# Substitutions in a minibinder directed at an RNase H type-1 domain-containing protein

Target, an RNase H type-1 domain-containing protein: MKLSIHTDGGSRGNPGISGGGVVVENQLAEVIFEKAIYFGEKTNNEAEYLALINALTWLKDFSDNNKLEQVDFYLDSKLVVEQMQKNWKIKEPRLRELAQQGWEIINSLPYSVFFHHVLRHKNTQADLLANQAMDSQGL

Starting binder, 82 residues: SLNESAREALEIVKARAKQGLAPDMPPEEFDRIVTAVMTAYFNGDTDELDADLTDEELDILIDQIMRLADDALEILDERANQ

In silico complex, binder last:
């Protein structure tokens, strides 16, 4: 089984109220899981990482009952993609700690995980979920 | 080194960054940072970025510049499709 996972995180203000979205699709492009998550006060980068960590946590749990061959992650944050691929050094300690949490999960998985940068218009469902999370708190 | 498409995106980003990001630094230093971030954006360059900013301030600025780069690519993609 192969999965495609889209994540998005954002804040209103940088830092500001923040949320994330996770969308999981199978090989038939059927949505098998989606979640909107409120993170409190965060920077955009923190929210992107927290959305990714939530998706990786779900993926680890899902792997207990499902045999996966490959998972492809799609993010509209170039910074997070480059940092998770270890192409860009992570100097900020809070982001480095989040990346380490992500790598620990990935290293525990018996299959390949890949990261891809996509433009925002190719990440619309995850973006919608992130905004829904923030809207529910912004009453 | 940037290819032609990447240099078009760089010019769009430079123009928009001057309008929207208004940093408290010399214009030459800001242009250097924008160019370095855009080189990393297209080439994955790991060159050290030296700026008079905290790590958090620098990461926020990098994110802002890379979001403008995404916008520039959308503009150029729209131009290619008419």
């Amino acid at each position: 089984m192969k999965l495609s996972i889209h994540t998005d995180g954002g804040s209103r203000g940088n830092p500001g109220i923040s949320g994330g979205g996770v969308v999981v699709e199978n090989q038939l492009a059927e949505v098998i899981f989606e979640k909107a998550i409120y993170f409190g006060e965060k920077t955009n980068n923190e929210a992107e990482y927290l959305a990714l960590i939530n998706a990786l946590t779900w993926l680890k749990d899902f792997s207990d009952n499902n045999k996966l061959e490959q998972v492809d992650f799609y993010l509209d944050s170039k910074l997070v993609v480059e940092q998770m691929q270890k192409n860009w050094k992570i100097k900020e300690p809070r982001l480095r700690e989040l990346a380490q949490q992500g790598w620990e999960i990935i290293n525990s998985l018996p299959y390949s995980v890949f990261f891809h940068h996509v433009l925002r218009h190719k990440n619309t469902q995850a973006d919608l979920l992130a905004n829904q999370a923030m809207d529910s708190q912004g009453l | 080194s940037l290819n032609e498409s990447a240099r078009e995106a760089l010019e769009i980003v430079k123009a928009r960054a001057k309008q929207g990001l208004a940093p408290d630094m010399p214009p030459e230093e800001f242009d250097r940072i924008v160019t370095a971030v855009m080189t990393a954006y297209f080439n994955g360059d790991t060159d050290e970025l030296d700026a008079d900013l905290t790590d958090e301030e620098l990461d926020i600025l990098i994110d802002q510049i890379m979001r403008l780069a995404d916008d520039a690519l959308e503009i150029l993609d729209e131009r290619a499709n008419q």

The binder's helix 3 runs from target Lys91 and Arg94, past Leu79, to His117 and Arg120, while its helix 2 meets target Lys78 and Trp88. All structures and binding outcomes here are computed, and none comes from measurement. Each variant is built on and compared with the running best, initially the starting binder.

## The loop after helix 2 and the polar face of helix 3

Per the model, G44P moves binding sharply downward from the running best. Gly44, in a binder loop, only grazes target Glu82 and Asn87, and with proline the complex cannot be modelled reliably. The loop may need a backbone shape that glycine allows and the proline ring forbids.

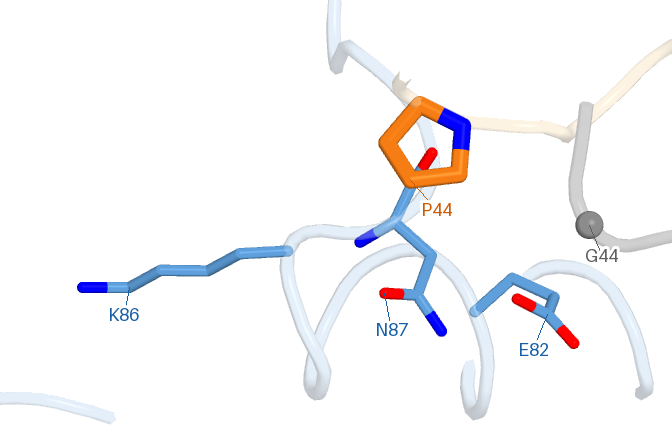
G44P laid onto the earlier pose, with the old side chain gray, the new one orange and target Glu82, Lys86 and Asn87 blue. In every panel, a dashed line is a polar contact in that particular model; the text goes by what most predictions agree on, which may be fewer bonds.

Computationally, the binder carrying D63L compares very unfavorably with the running best. Binder Asp63, on helix 3, rests against target Asn45, whereas the leucine variant finds no dependable placement. This asparagine-lined patch probably prefers a partner able to form hydrogen bonds.

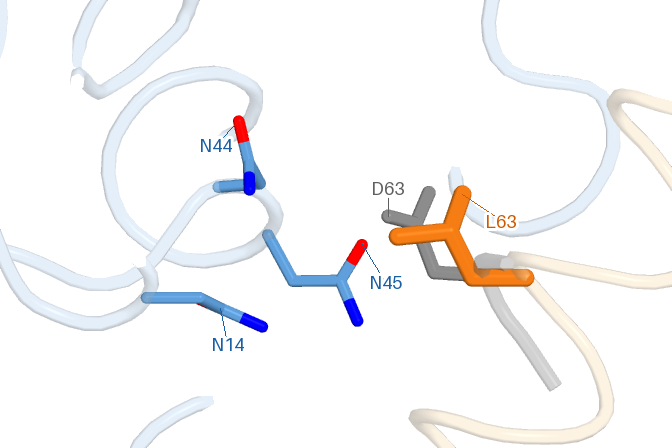
D63L beside target Asn14, Asn44 and Asn45.

The predicted effect of D70E on binding is unfavorable. Like the aspartate, binder Glu70 hydrogen-bonds to target His117 and lies against Leu119, and it adds a salt bridge to Arg120. However, binder Ile62 leaves target Leu79, and binder Arg67 loses its hydrogen bond to the target Asp76 backbone. The extra methylene may unsettle the rest of helix 3.

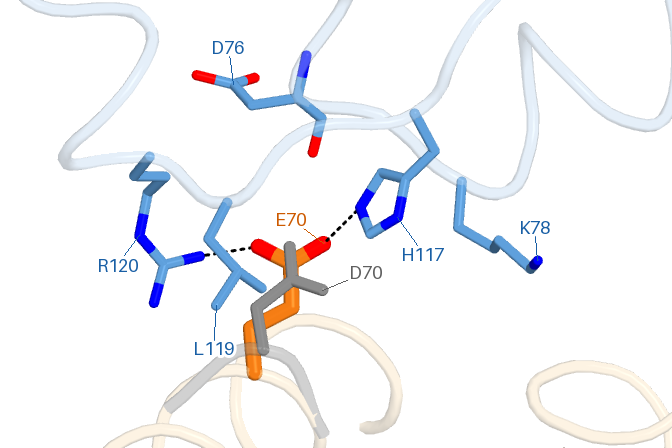
D70E with target Asp76, Lys78, His117, Leu119 and Arg120.

## The surface around target Lys91, Trp88 and Lys78

K14R+D47S+L49F+L58Y seems, in the model, to enhance affinity, and this variant becomes the running best. Binder Tyr58, on helix 3, reaches target Lys91, which leucine did not. Arg14 in the binder's helix 1 and Ser47 and Phe49 in its loop make no lasting target contact, although Leu49 had brushed Lys91. The binder also shifts, so that its Asp31 and Thr35 replace Tyr41 at target Lys78 and its Asp63 leaves target Asn45. No single substitution can be credited.

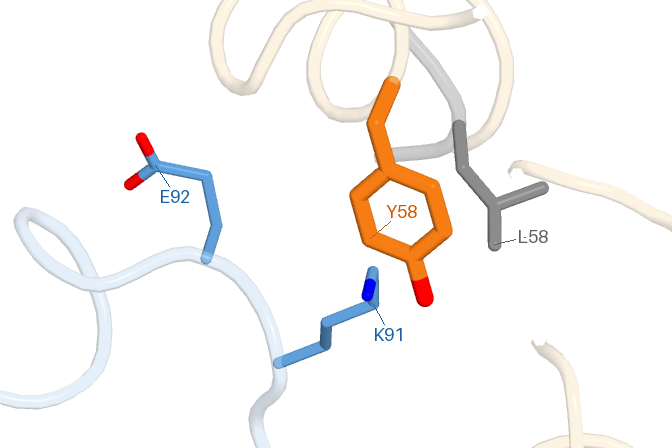
L58Y, one of the combined substitutions, near target Lys91 and Glu92.

The computed outcome of D55R is a large loss of binding. Binder Asp55, early in helix 3, sits against target Glu92 and Pro93. Arginine might be expected to relieve the repulsion from Glu92, yet no reliable complex emerges. Its length may be hard to accommodate, and target Lys91 and Arg94 carry like charges nearby.

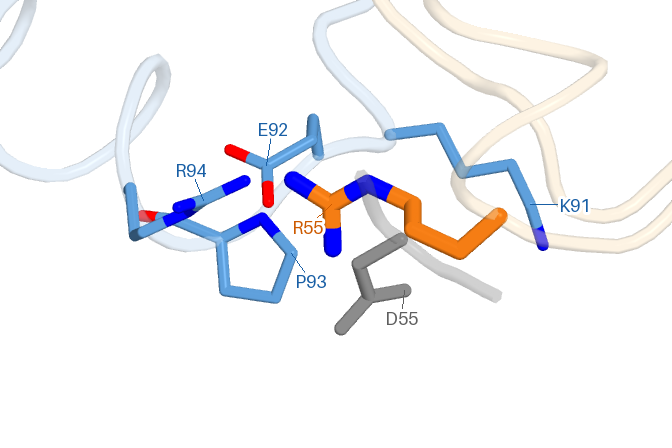
D55R laid onto the earlier pose, with target Lys91, Glu92, Pro93 and Arg94.

Per the model, binding moves upward after M66T, which is carried forward. Methionine and threonine at this helix 3 position both contact target Lys78 and Trp88, but the pose changes. Binder Ala40 returns to Trp88, and Tyr41 regains its contact and backbone hydrogen bond with Lys78, in place of Asp31 and Thr35. The smaller side chain plausibly leaves room for this end of helix 2 to settle.

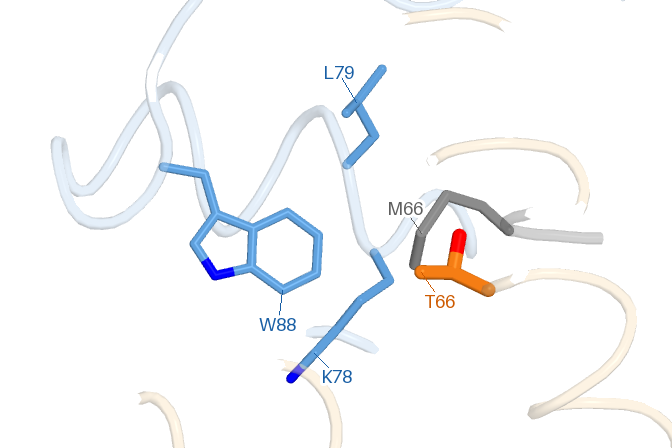
M66T among target Lys78, Leu79 and Trp88.

Computationally, the binder carrying D45S binds comparably to the running best and is not adopted. Asp45, in the binder loop, only skims target Trp88. Serine brings a backbone hydrogen bond to that residue, which apparently adds little at the edge of the interface.

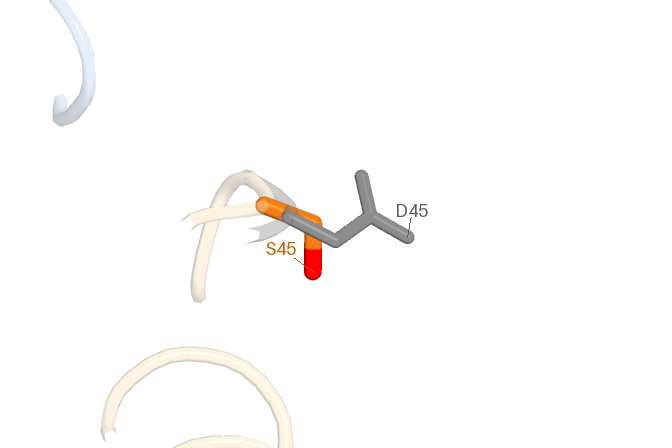
D45S, with no target residue close enough to be drawn.

The predicted effect of T66F is strongly unfavorable. Phenylalanine keeps the contacts with target Lys78 and Trp88 and adds Leu79. However, binder Ala40 and Tyr41 lose their hold on Trp88 and Lys78, and Asp31 and Thr35 return to Lys78, as they were with methionine. Bulk at position 66 appears to push the binder into the less favored arrangement.

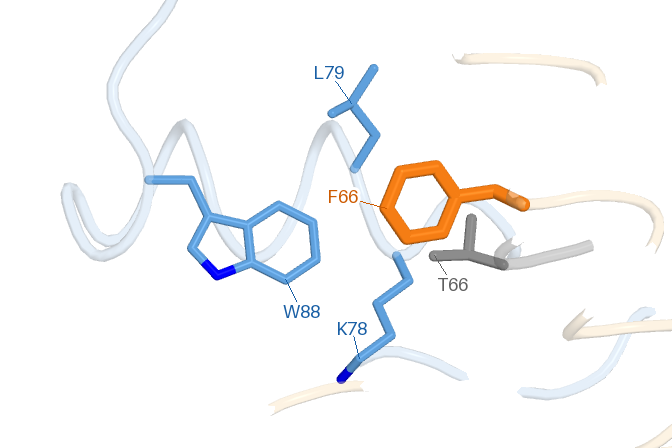
T66F among target Lys78, Leu79 and Trp88.

D45N seems to leave predicted affinity intact, and binder Asp45 stays. Asparagine is as marginal a neighbor of target Trp88 as aspartate is, suggesting that the negative charge here matters little.

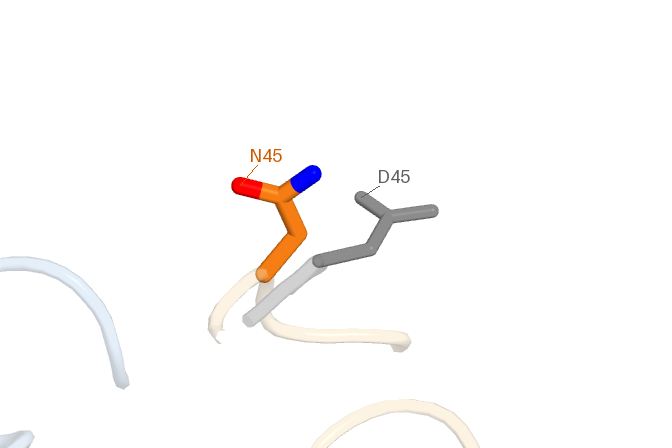
D45N, with no target residue within drawing range.

## The two ends of helix 3

The modelled outcome of D55W is a loss of binding. Binder Asp55 now lies against target Lys91, whereas tryptophan finds no stable partner. Binder Phe49 and Asp50 gain contacts with target Trp88 and Lys89, but salt bridges break between binder Glu48 and target Lys89 and between binder Glu56 and target Arg94. Taken with the arginine result, this suggests that large side chains suit position 55 poorly.

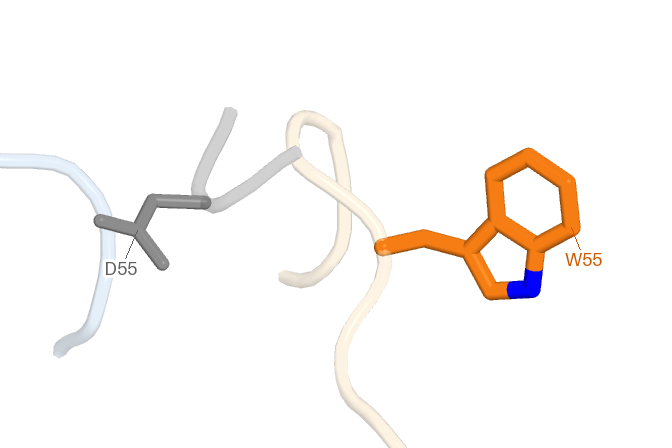
D55W, with the old binder laid onto the new pose and no target residue near enough to show.

Per the model, binding falls steeply after D70Q. Glutamine gives up the hydrogen bond to target His117, bonding instead to Arg120 and the backbone of Asp76 and Val118 while staying against Leu119. Binder Asp71 gains a salt bridge to target Arg120, and binder Glu48 loses its bridge to target Lys89. The new bonds do not rescue the variant. Since glutamate also fared poorly, the shorter reach of aspartate probably matters, and perhaps its charge as well.

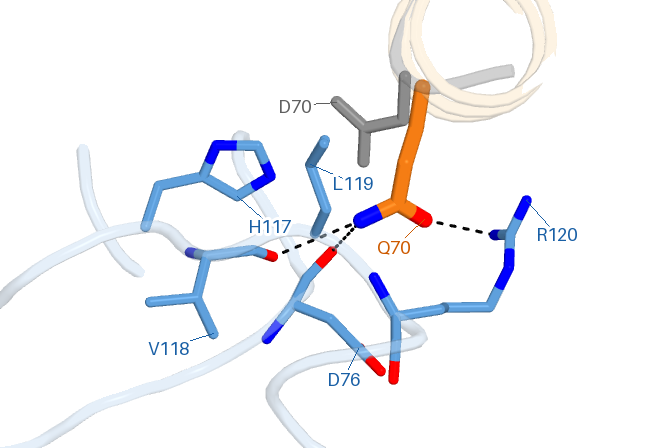
D70Q with target Asp76, His117, Val118, Leu119 and Arg120.

Computationally, the binder carrying Y41R+D45E+T46E+D70N compares very unfavorably with the running best and has no trustworthy docked structure. Beforehand, binder Tyr41 engages target Lys78 and His117, Asp70 bonds to His117, and Asp45 and Thr46 lie at the fringe of target Trp88. Placing arginine beside Lys78 could be repulsive, but the cause cannot be separated from the other substitutions.

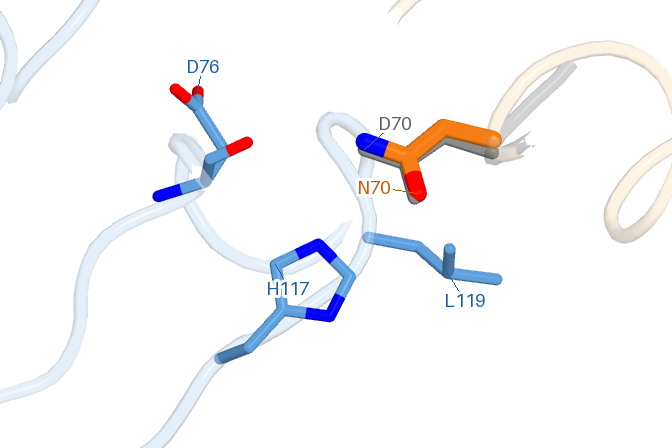
D70N from the combined variant, laid onto the earlier pose near target Asp76, His117 and Leu119.

The predicted effect of Y58L is favorable, and this return to the original residue becomes the running best. Leucine gives up the tyrosine's contact with target Lys91. Binder Phe49 now meets target Trp88, Asp55 meets Glu92 and Asp59 meets Leu79, while the repulsion between binder Glu56 and target Glu92 disappears. Binder Glu48 loses its salt bridge to target Lys89, and Asp59 its hydrogen bond to the Lys91 backbone. Removing the ring may let neighboring residues fit better, so tyrosine need not have contributed to the earlier combined gain.

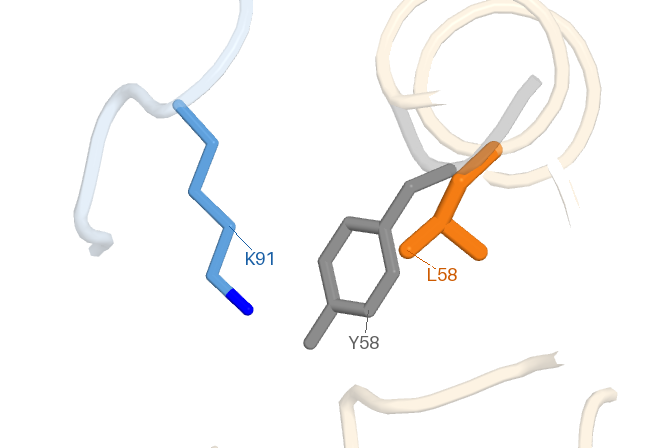
Y58L beside target Lys91.

## The binder loop and the contacts flanking it

D45P seems to diminish modelled affinity greatly. Binder Asp45 has no persistent target contact at this stage, and proline comes only marginally near target Lys91. The binder shifts, exchanging the Ala40 and Tyr41 contacts at target Trp88 and Lys78 for those of Asp31 and Thr35 at Lys78. Because serine and asparagine were tolerated, backbone restriction is the likelier cause.

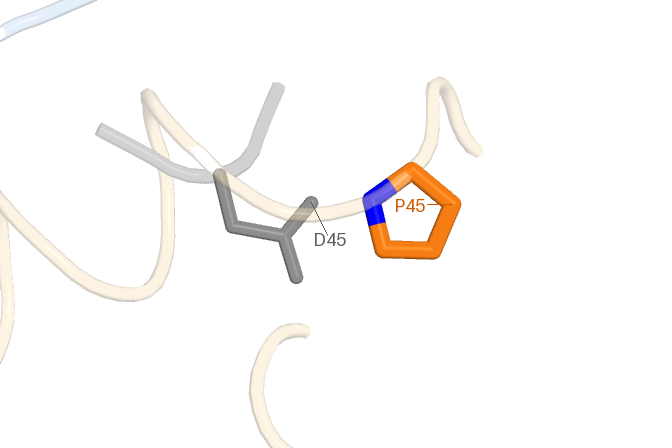
D45P, with the old binder laid onto the new pose and no target residue in range.

The computed outcome of G44P, on the current background, is again a large loss of binding. Neither glycine nor proline holds a target contact, yet the pose moves. Binder Thr46 leaves target Trp88, and binder Asp50 forms a salt bridge with target Lys91. The loop's shape appears to matter even where it does not touch the target.

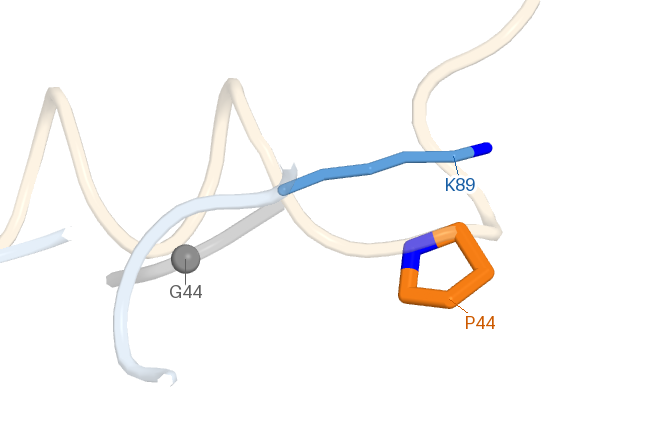
G44P near target Lys89, with the old binder laid onto the new pose.

Per the model, binding drops sharply after A40L+D55N+E56Y+D70W, and the binder cannot be placed with confidence. The replaced residues span the interface: binder Ala40 against target Trp88, Asp55 against Lys91 and Glu92, Glu56 paired with Arg94, and Asp70 bonded to His117. Added bulk and the removal of acidic groups are both plausible causes, but neither is isolated.

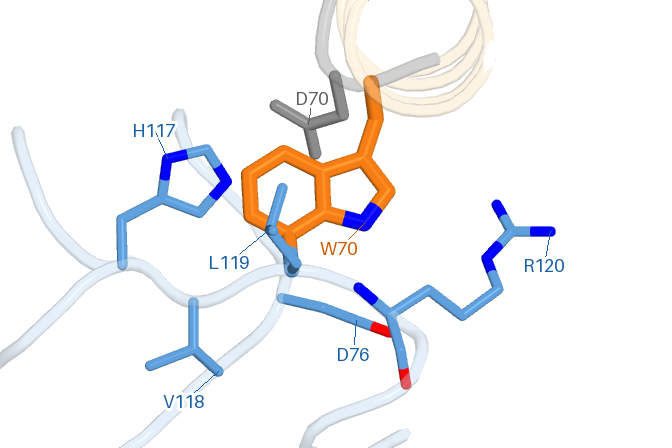
D70W from the combined variant, with target Asp76, His117, Val118, Leu119 and Arg120.

Computationally, D45S on the current background performs comparably to the running best, which is retained. Serine lightly approaches target Asn87 and Trp88, where aspartate had no lasting contact. Binder Glu48 regains its salt bridge to target Lys89 while binder Asp59 leaves target Leu79, changes that may offset each other.

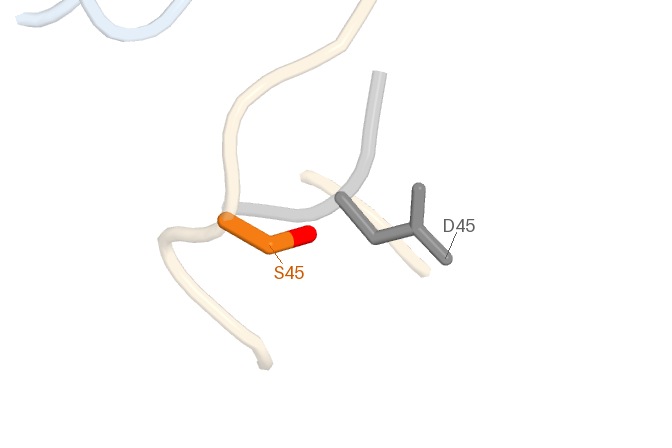
D45S, with the old binder laid onto the new pose and no target residue close enough to appear.

## What the target favors

The best design overall carries K14R+D47S+L49F+M66T. It is predicted to bind far better than the starting binder, with a confidently modelled interface.

Final binder: SLNESAREALEIVRARAKQGLAPDMPPEEFDRIVTAVMTAYFNGDTSEFDADLTDEELDILIDQITRLADDALEILDERANQ

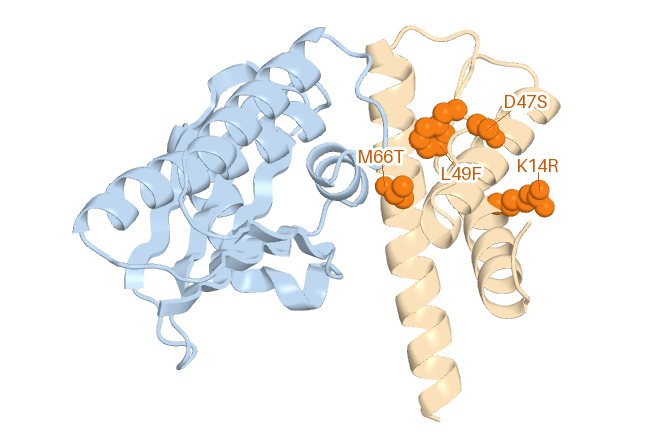
The whole final complex, with the target pale blue, the binder pale orange and side chains that differ from the start as orange spheres.

The predictions favor a binder that gathers Ala40, Thr46, Phe49, Ile62 and Thr66 around target Trp88 and sets Tyr41 against target Lys78 and His117. Position 66 does best with a small side chain: threonine outperforms methionine and phenylalanine, apparently by letting helix 2 settle. Leucine is preferred to tyrosine at binder position 58.

Along helix 3, the favored design presents polar, mostly acidic groups. Binder Asp55 lies by target Lys91 and Glu92, Asp63 bonds to target Asn44, and Asp70 bonds to target His117, and each outperforms the single replacements tried. Other contacts persist without having been tested individually: binder Glu56 with target Arg94, Asp59 with Asn45, Arg67 with Glu48 and Asp76, Asp71 with Arg120, and Glu74 with His121.

The models tolerate serine or asparagine at binder position 45. They disfavor proline at 44 or 45, large side chains at 55 or 66, leucine at 63 and longer side chains at 70, even where the replacement makes new contacts of its own.